Scientist: The surface in question is on TsaE, a tRNA threonylcarbamoyladenosine biosynthesis protein from Bacillota. A 66-residue minibinder covers its first strand, neighboring strands and parts of the flanking helices.

The target sequence is MALVWRTRSAGETEEFGRLLATVLLPGDVLCLHGDLGAGKTVLARGIARGLGITGPVTSPTFTLINEYSGRLPLYHMDVYRLDGPGDMADLGYEEYFYGDGVTLVEWAGRIEEVLPSERLDIYLKGFPGEPELREILLIPRGKRYEELVKELSALARAGY

The starting binder is MEVYLVELDDDLTPEQAEKVLDFASRIMEALENGDEEEAEEYFEELLEELREDDDDPYDDMRFRRL

The predicted pose of the binder on its target:
């Protein structure tokens, strides 16, 4: 079971991120996929806000990992500049994926082989000619994330 | 913000996920315009595209608004 969300502004994408944050648990790994400008960092900011993080949230393209403290630790990772899964070993990634916080991975497809088999895959797409329109596909991988998606669908039915 | 449930028995590959997103926009726009026939045509095209990558795992696939 998967969900497709449609947002019509960066504000709505951020609001979706806030909603998603309400159903996150320690150890959750969210993998963000999409082209440059698709809204991955806007979504990440929304998630951070939903976790009570109020400071700037920027893409960690050069720092590789930004860490934040909210209701849960938030580990925001961007692997765009890595050559592949082999470069992950120097990063100490297991500490994040299997730790006590929420890990957001931008450009996760570049490291597919080291991603947890159980995770939430999130695909974002923008549209030419409609610069603020986004579609966001949530694919649960594993029982935890199937439960997460069911909880989100219940919230949507309740009128969010 | 609008949400749709995609009901299917199998996981999507990354390539299949991109195809779902490509067609979802067209399906949703057609439905918003009241053009159910156009929405069905886009959905049938999506099913055809998904079958190129797999035998027949998407016969039970459904798109429905929540």
């Amino acid at each position: 079971m998967a969900l497709v969300w449609r947002t019509r502004s960066a504000g709505e994408t951020e609001e979706f991120g806030r909603l998603l944050a309400t159903v996150l648990l320690p150890g959750d790994v969210l993998c963000l996929h999409g082209d440059l400008g698709a809204g991955k960092t806007v979504l990440a900011r929304g998630i951070a806000r939903g976790l009570g993080i109020t400071g700037p949230v920027t893409s960690p393209t050069f720092t590789l990992i930004n860490e934040y403290s909210g209701r849960l630790p938030l580990y925001h990772m961007d692997v765009y500049r890595l050559d592949g899964p082999g470069d992950m070993a120097d990063l100490g990634y297991e500490e994040y994926f299997y730790g006590d916080g929420v890990t957001l991975v931008e450009w996760a497809g570049r490291i597919e082989e080291v991603l947890p088999s159980e995770r939430l895959d999130i695909y974002l797409k923008g549209f030419p000619g409609e610069p603020e329109l986004r579609e966001i596909l949530l694919i649960p991988r594993g029982k935890r994330y199937e439960e997460l998606v069911k909880e989100l669908s219940a919230l949507a039915r309740a009128g969010y | 913000m609008e949400v749709y449930l995609v009901e299917l028995d199998d996981d999507l590959t990354p390539e299949q996920a991109e195809k779902v997103l490509d067609f979802a926009s067209r399906i949703m726009e057609a439905l918003e315009n009241g053009d159910e026939e156009e929405a069905e045509e886009y959905f049938e095209e999506l099913l055809e595209e998904l079958r190129e990558d797999d035998d027949d795992p998407y016969d039970d696939m459904r798109f429905r608004r929540l």

How do they fit together?

Colleague: All structures and binding outcomes here come from computation, not measurement. The binder's first strand pairs with the target's through backbone hydrogen bonds to A2, V4 and R6. Its first helix lies across target Y123, K125, E135 and L137, and its tail reaches target S153 and R157. Each candidate is compared with the template, the best design so far.

Scientist: What does E2D+D11E do, in the binder's first strand and the following loop?

Colleague: Predicted binding is essentially unchanged, so the template stays. The shorter D2 keeps the backbone bond to target R6 and the salt bridge to R8, but loses its side-chain contacts with R6, as does binder E29. Binder E11 bridges to target R141 just as D11 does.

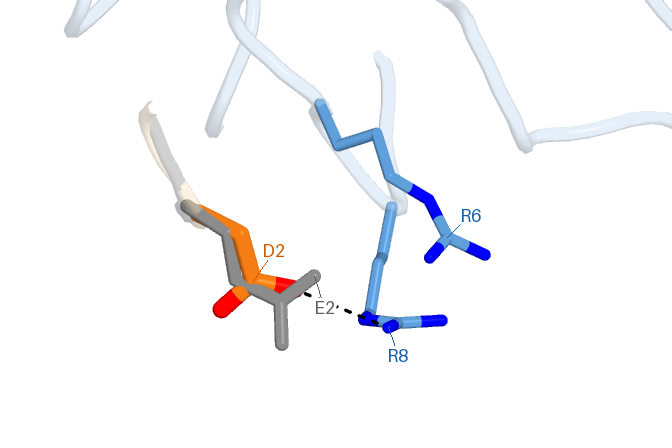
E2D beside target R6 and R8, with the old side chain gray, the new one orange and target residues blue. Dashes in these pictures mark polar contacts in a single prediction; a bond that most other predictions lack is treated as absent in the text.

Scientist: And L5E+E32Q, in the first strand and first helix?

Colleague: It is predicted to bind about as well, and isn't kept. Binder E5 retains leucine's contact with target M1 and adds packing on L3, a hydrogen bond to S153 and a salt bridge to R157. Neutral Q32 trades salt bridges with target R6 and R8 for hydrogen bonds. Gains and losses may cancel.

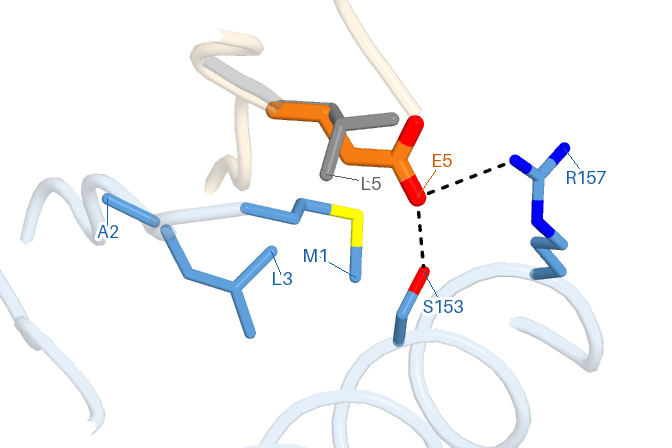
L5E with target M1, L3, S153 and R157.

Scientist: What about E2D with the helix substitution A17M?

Colleague: E2D+A17M is a poorer predicted binder, and its placement is uncertain. In the template, binder A17 rests against target Y123, where methionine might not fit. E2D's tolerance earlier points toward A17M, but neither is isolated.

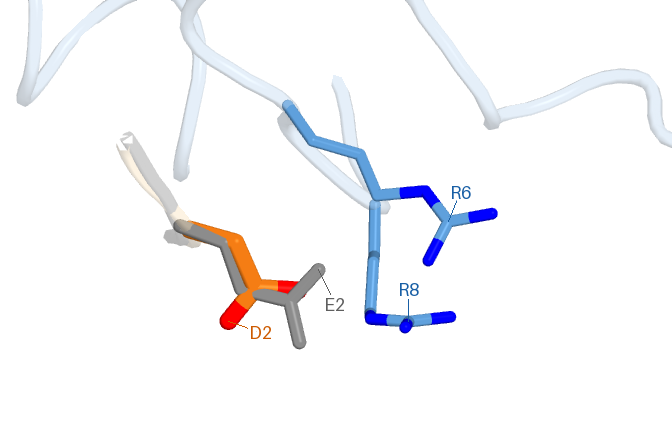
E2D near target R6 and R8.

Scientist: How does L8Y fare, in the loop after the first strand?

Colleague: It is predicted to bind far more tightly and becomes the template. Leucine only grazes target M1, whereas the tyrosine lies against both M1 and A2. Binder A24 also meets target V4, though some contacts disappear, including binder E32's salt bridge to target R6. The broad ring probably covers the start of the target's chain more fully.

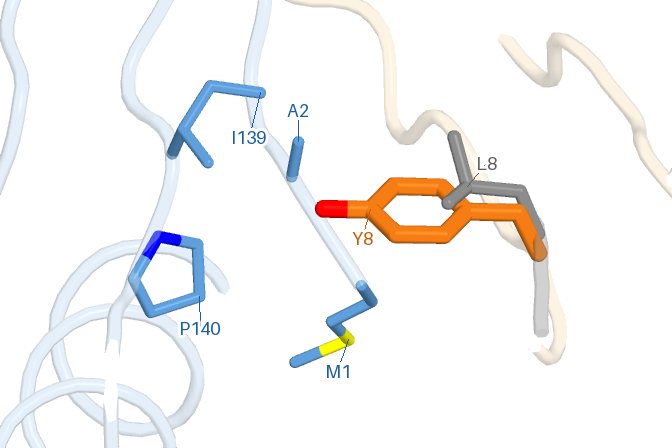
L8Y among target M1, A2, I139 and P140.

Scientist: What happens with E2K+Y4D, both in the first strand?

Colleague: The pair is predicted to impair binding severely, leaving no reliable arrangement to inspect. Lysine puts a positive charge where binder E2 pairs with target R6 and R8. Aspartate, a poor strand former, replaces a residue whose backbone bonds to target V4. Either could unsettle the strand pairing.

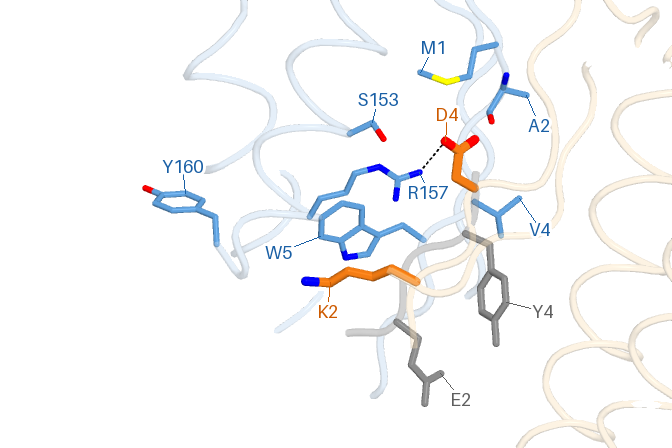
E2K+Y4D with target residues including A2, V4, W5 and R157.

Scientist: And E2L+E29D, in the strand and helix?

Colleague: This is a better predicted binder, and both substitutions carry forward. Binder L2 keeps the backbone bond to target R6 while giving up glutamate's packing and salt bridges. Binder D29 still bridges to R6, with a shorter reach. So position 2 needn't be acidic, although the contacts don't explain the gain or show which substitution supplies it.

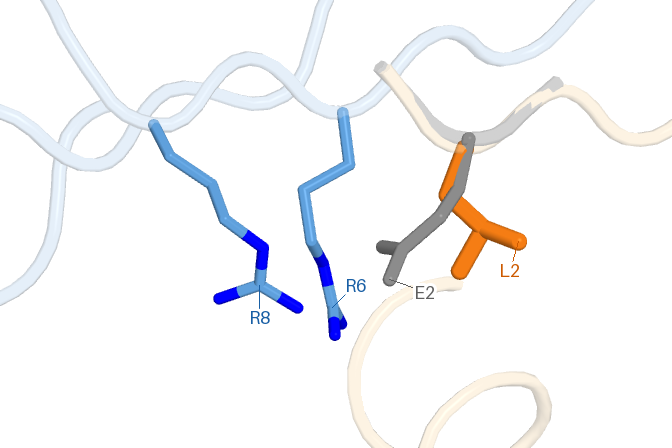
E2L next to target R6 and R8.

Scientist: What comes of Y8F+L21A, in the loop and helix?

Colleague: It is predicted to bind much more weakly, and the model cannot place it with confidence. Y8F removes the hydroxyl from the ring lying on target M1 and A2. L21A strips away most of a side chain that covers target Y123, K125, E135 and L137. That hollow is a plausible cause, but the hydroxyl may matter too.

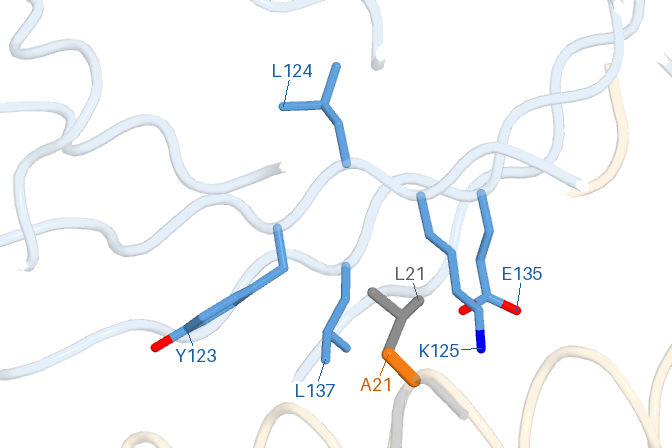
L21A opposite target Y123, K125, E135 and L137.

Scientist: How about D29H alone, in the helix?

Colleague: That is predicted to diminish binding sharply. The aspartate's salt bridge with target R6 gives way to a glancing contact from a mostly neutral histidine. Binder E32 picks up a bridge to R6, apparently without compensating. Since glutamate and aspartate both serve at 29, negative charge seems to be what counts.

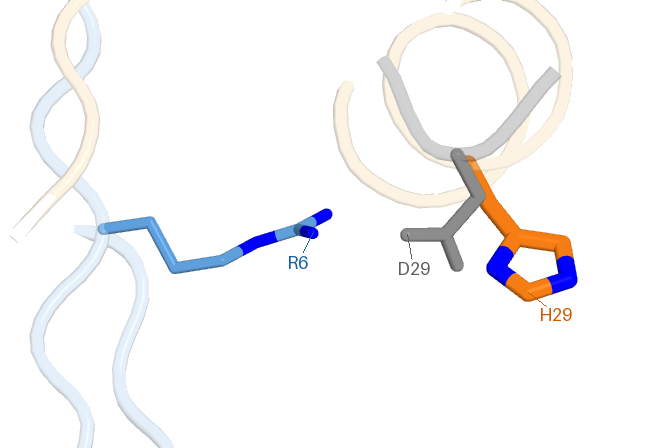
D29H facing target R6.

Scientist: And P14F+S25V, both in that helix?

Colleague: Together they are predicted to bind worse. Binder P14 only brushes target Y123 and R141, while F14 reaches H33, E112 and R119. Binder V25 keeps serine's backbone bonds and its contact with target F127, and adds packing on E135. Greasy groups against charged residues may be a poor match, but the contacts give no clear cause.

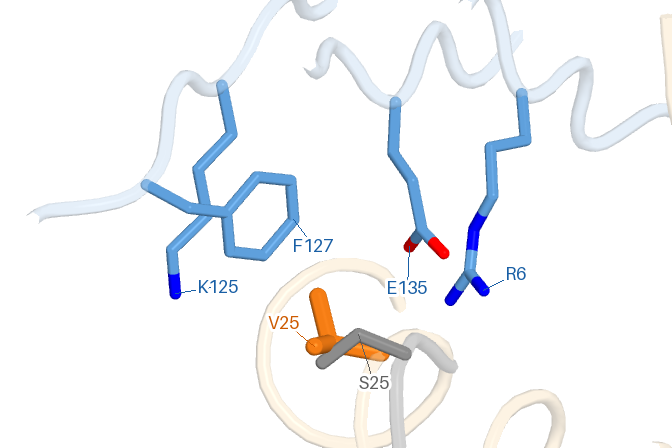
S25V with target R6, K125, F127 and E135.

Scientist: What does T13M+L66T do, just before the helix and at the tail?

Colleague: It is a far poorer predicted binder, with no trustworthy binding geometry. In the template, binder T13 hardly meets target R141, and L66 rests on target S153. Threonine at 66 offers less nonpolar surface, while methionine at 13 could remove a helix cap. Both explanations are conjecture.

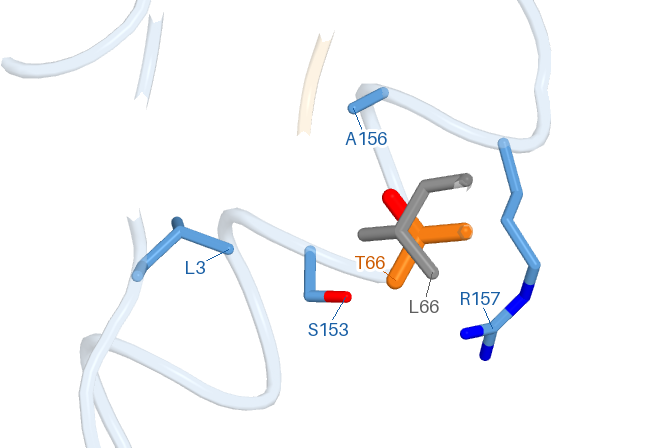
L66T near target L3, S153, A156 and R157.

Scientist: What about M1W+V3F, at the binder's other end?

Colleague: Predicted binding is much worse. Binder M1 nestles against target W5, T7, E12 and F16; tryptophan loses T7 and reaches E15 and L19. Binder F3 touches target W5 and A156, just as valine does. The rings may be too bulky for a comfortable strand pairing, though either one could be responsible.

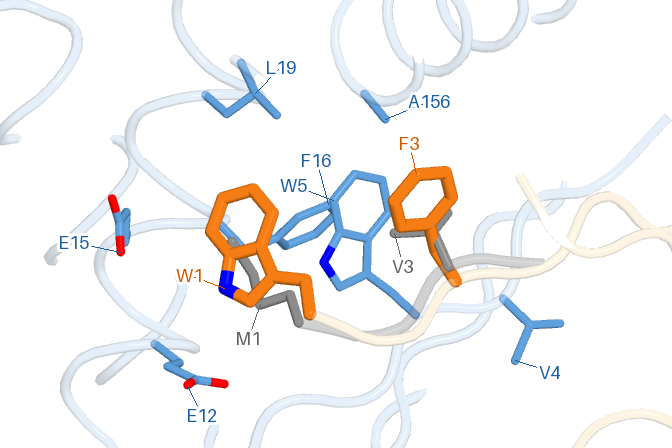
M1W+V3F with target W5, E12, E15, F16, L19 and A156.

Scientist: And L2F by itself, in the strand?

Colleague: It is predicted to bind far more weakly. Phenylalanine keeps leucine's backbone bond to target R6 and also packs against that arginine, while binder M1 gains a backbone bond to target E12. Nothing there accounts for the loss, which shows that added contacts need not improve a prediction.

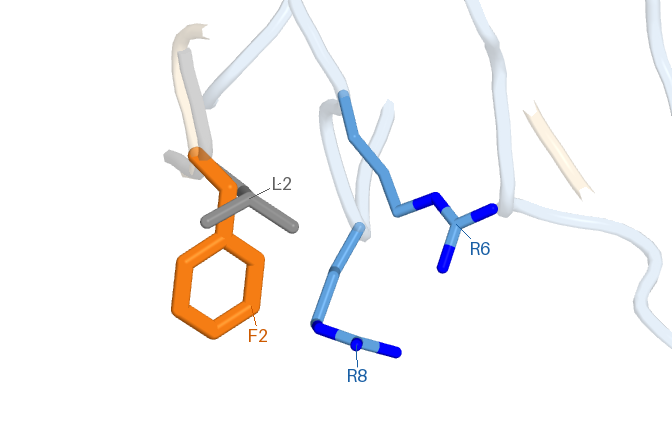
L2F beside target R6 and R8.

Scientist: How does Y8H+R64Y turn out, in the loop and second strand?

Colleague: The combination is predicted to impair binding greatly. The smaller, more polar H8 loses tyrosine's hold on target M1 and A2, and binder D11 loses its bridge to target R141. Neither residue at binder position 64 makes lasting contact with the target. That makes Y8H the likelier cause, without excluding an indirect effect of R64Y.

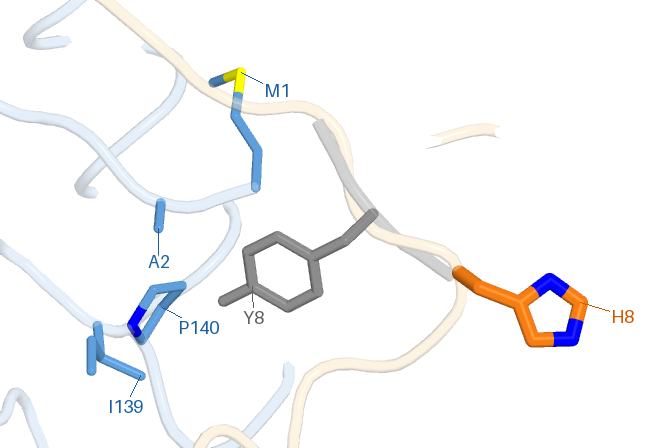
Y8H near target M1, A2, I139 and P140.

Scientist: What about L21K, midway along the helix?

Colleague: Lysine makes it a much poorer predicted binder, with no dependable position on the target. Leucine sits on target Y123 and L137 and against K125 and E135. Although E135 could offer a partner, lysine would probably bury a charge in a nonpolar contact, close to the positive K125.

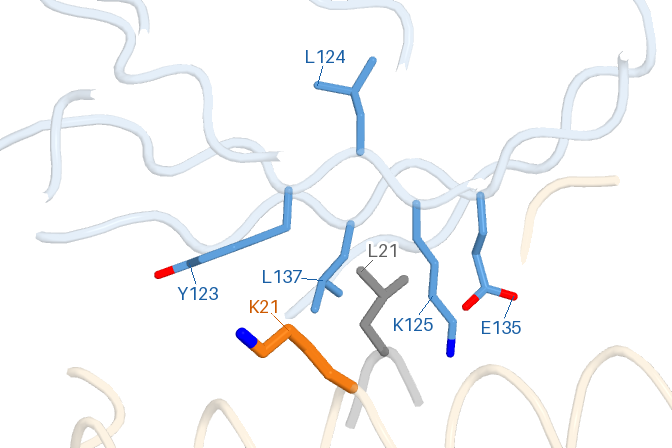
L21K opposite target Y123, K125, E135 and L137.

Scientist: And L2K+D22K, in the strand and helix?

Colleague: This candidate is predicted to bind far worse. Binder K2 retains the backbone bond to target R6, but K22 exchanges aspartate's salt bridge with target K125 for a backbone bond. Both add positive charge near basic target residues, so repulsion is a reasonable inference.

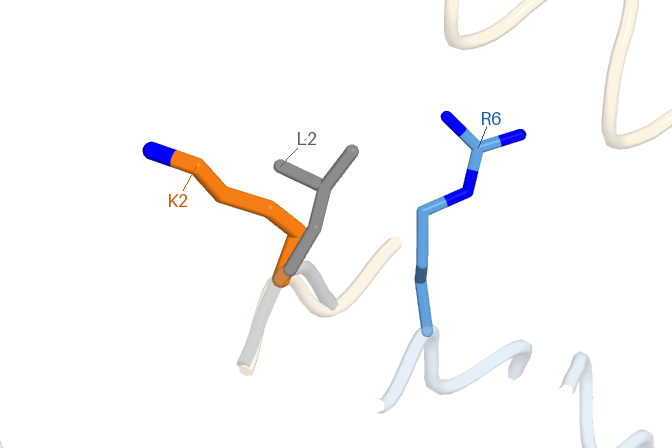
L2K next to target R6.

Scientist: What does V6I+L21F do, again in the strand and helix?

Colleague: It is predicted to boost binding and becomes the template. Binder I6 keeps valine's backbone bond and packing with target A2, and extends to V4. Binder F21 keeps leucine's contacts and spreads onto target L124 and I136. Binder S25 gains a hydrogen bond to target E135, while D11 loses target R141 and sits near the like-charged E146. Fuller nonpolar packing probably outweighs the losses, but the credit can't be divided.

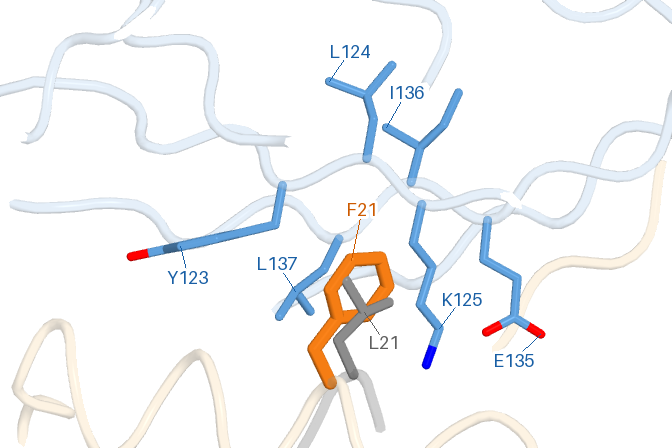
L21F against target Y123, L124, K125, E135, I136 and L137.

Scientist: How about L2T+P14D, in the strand and at the helix's start?

Colleague: The prediction is for weaker binding. Binder T2 preserves the backbone bond to target R6. Where proline makes only glancing contacts, D14 forms a salt bridge with target R141, but also approaches the acidic E112 and D121. Repulsion may outweigh that bridge, or the loss of L2 may contribute.

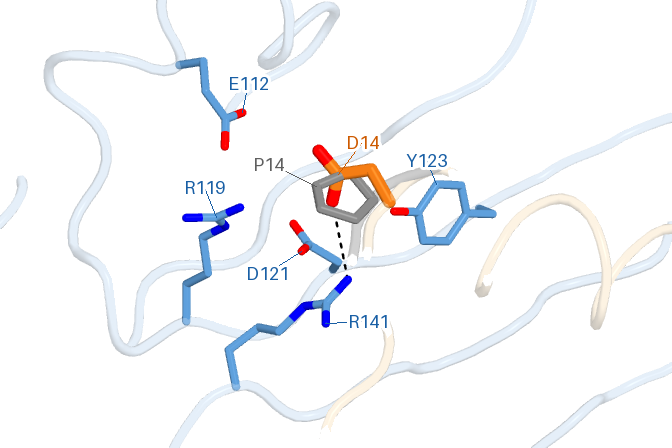
P14D among target E112, R119, D121, Y123 and R141.

Scientist: And F63M, in the second strand?

Colleague: It is predicted to bind about equally well, so the template stands. Neither side chain stays in contact with the target, which fits the lack of effect. Binder S25 gains a backbone bond to target R6, with no evident benefit.

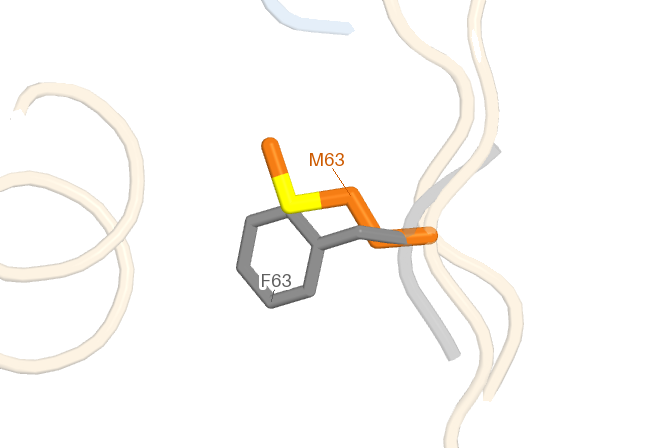
F63M, with no target residue close enough to draw.

Scientist: What happens with T13Q+M28F, in the loop and helix?

Colleague: They are predicted to diminish binding greatly. Binder Q13 loses threonine's faint contact with target R141. Binder M28 touches target V4, while F28 also presses on W5, R6 and E135. Meanwhile binder V3, L5 and I6 lose packing on target A156, M1 and V4, respectively. The ring may nudge the strand aside, though T13Q could also disturb the helix's start.

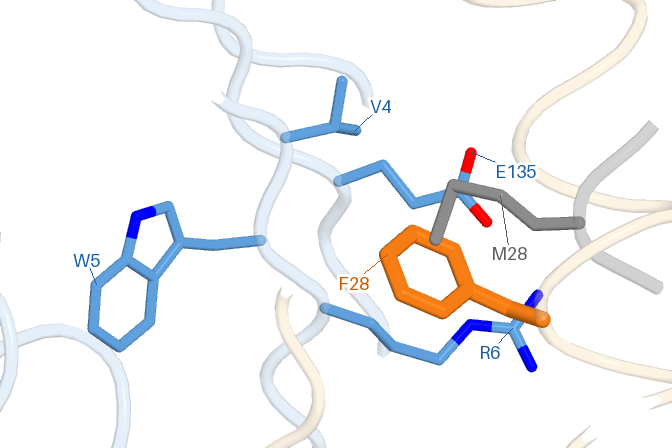
M28F with target V4, W5, R6 and E135.

Scientist: Which design comes out best overall?

Colleague: The one carrying E2L+V6I+L8Y+L21F+E29D. It is a far better predicted binder than the start, and its modelled interface is confident.

Its sequence is MLVYLIEYDDDLTPEQAEKVFDFASRIMDALENGDEEEAEEYFEELLEELREDDDDPYDDMRFRRL

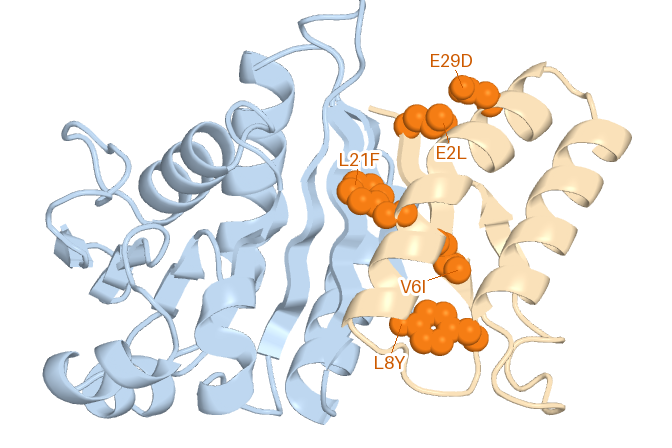
The final complex, with the target pale blue, the binder pale orange and side chains that differ from the start as orange spheres.

Scientist: So what does this target want from a binder?

Colleague: The predictions favor a strand whose positions 2, 4 and 6 pair through the backbone with target R6, V4 and A2. They favor methionine at 1 and valine at 3 against target W5, leucine at 2, isoleucine at 6, and especially tyrosine at 8 over target M1 and A2. On the helix, they favor a large nonpolar residue at 21 over target Y123 and L137, and an acid at 29 facing target R6. Alanine at 17, serine at 25, methionine at 28 and leucine at 66 also look worth keeping, on less direct evidence.

The clearest things to avoid are phenylalanine at 2, lysine at 21 and histidine at 29. Paired substitutions also caution against shrinking 8 or 21, putting bulky rings at 1, 3 or 28, and placing positive charge opposite target R6 or K125.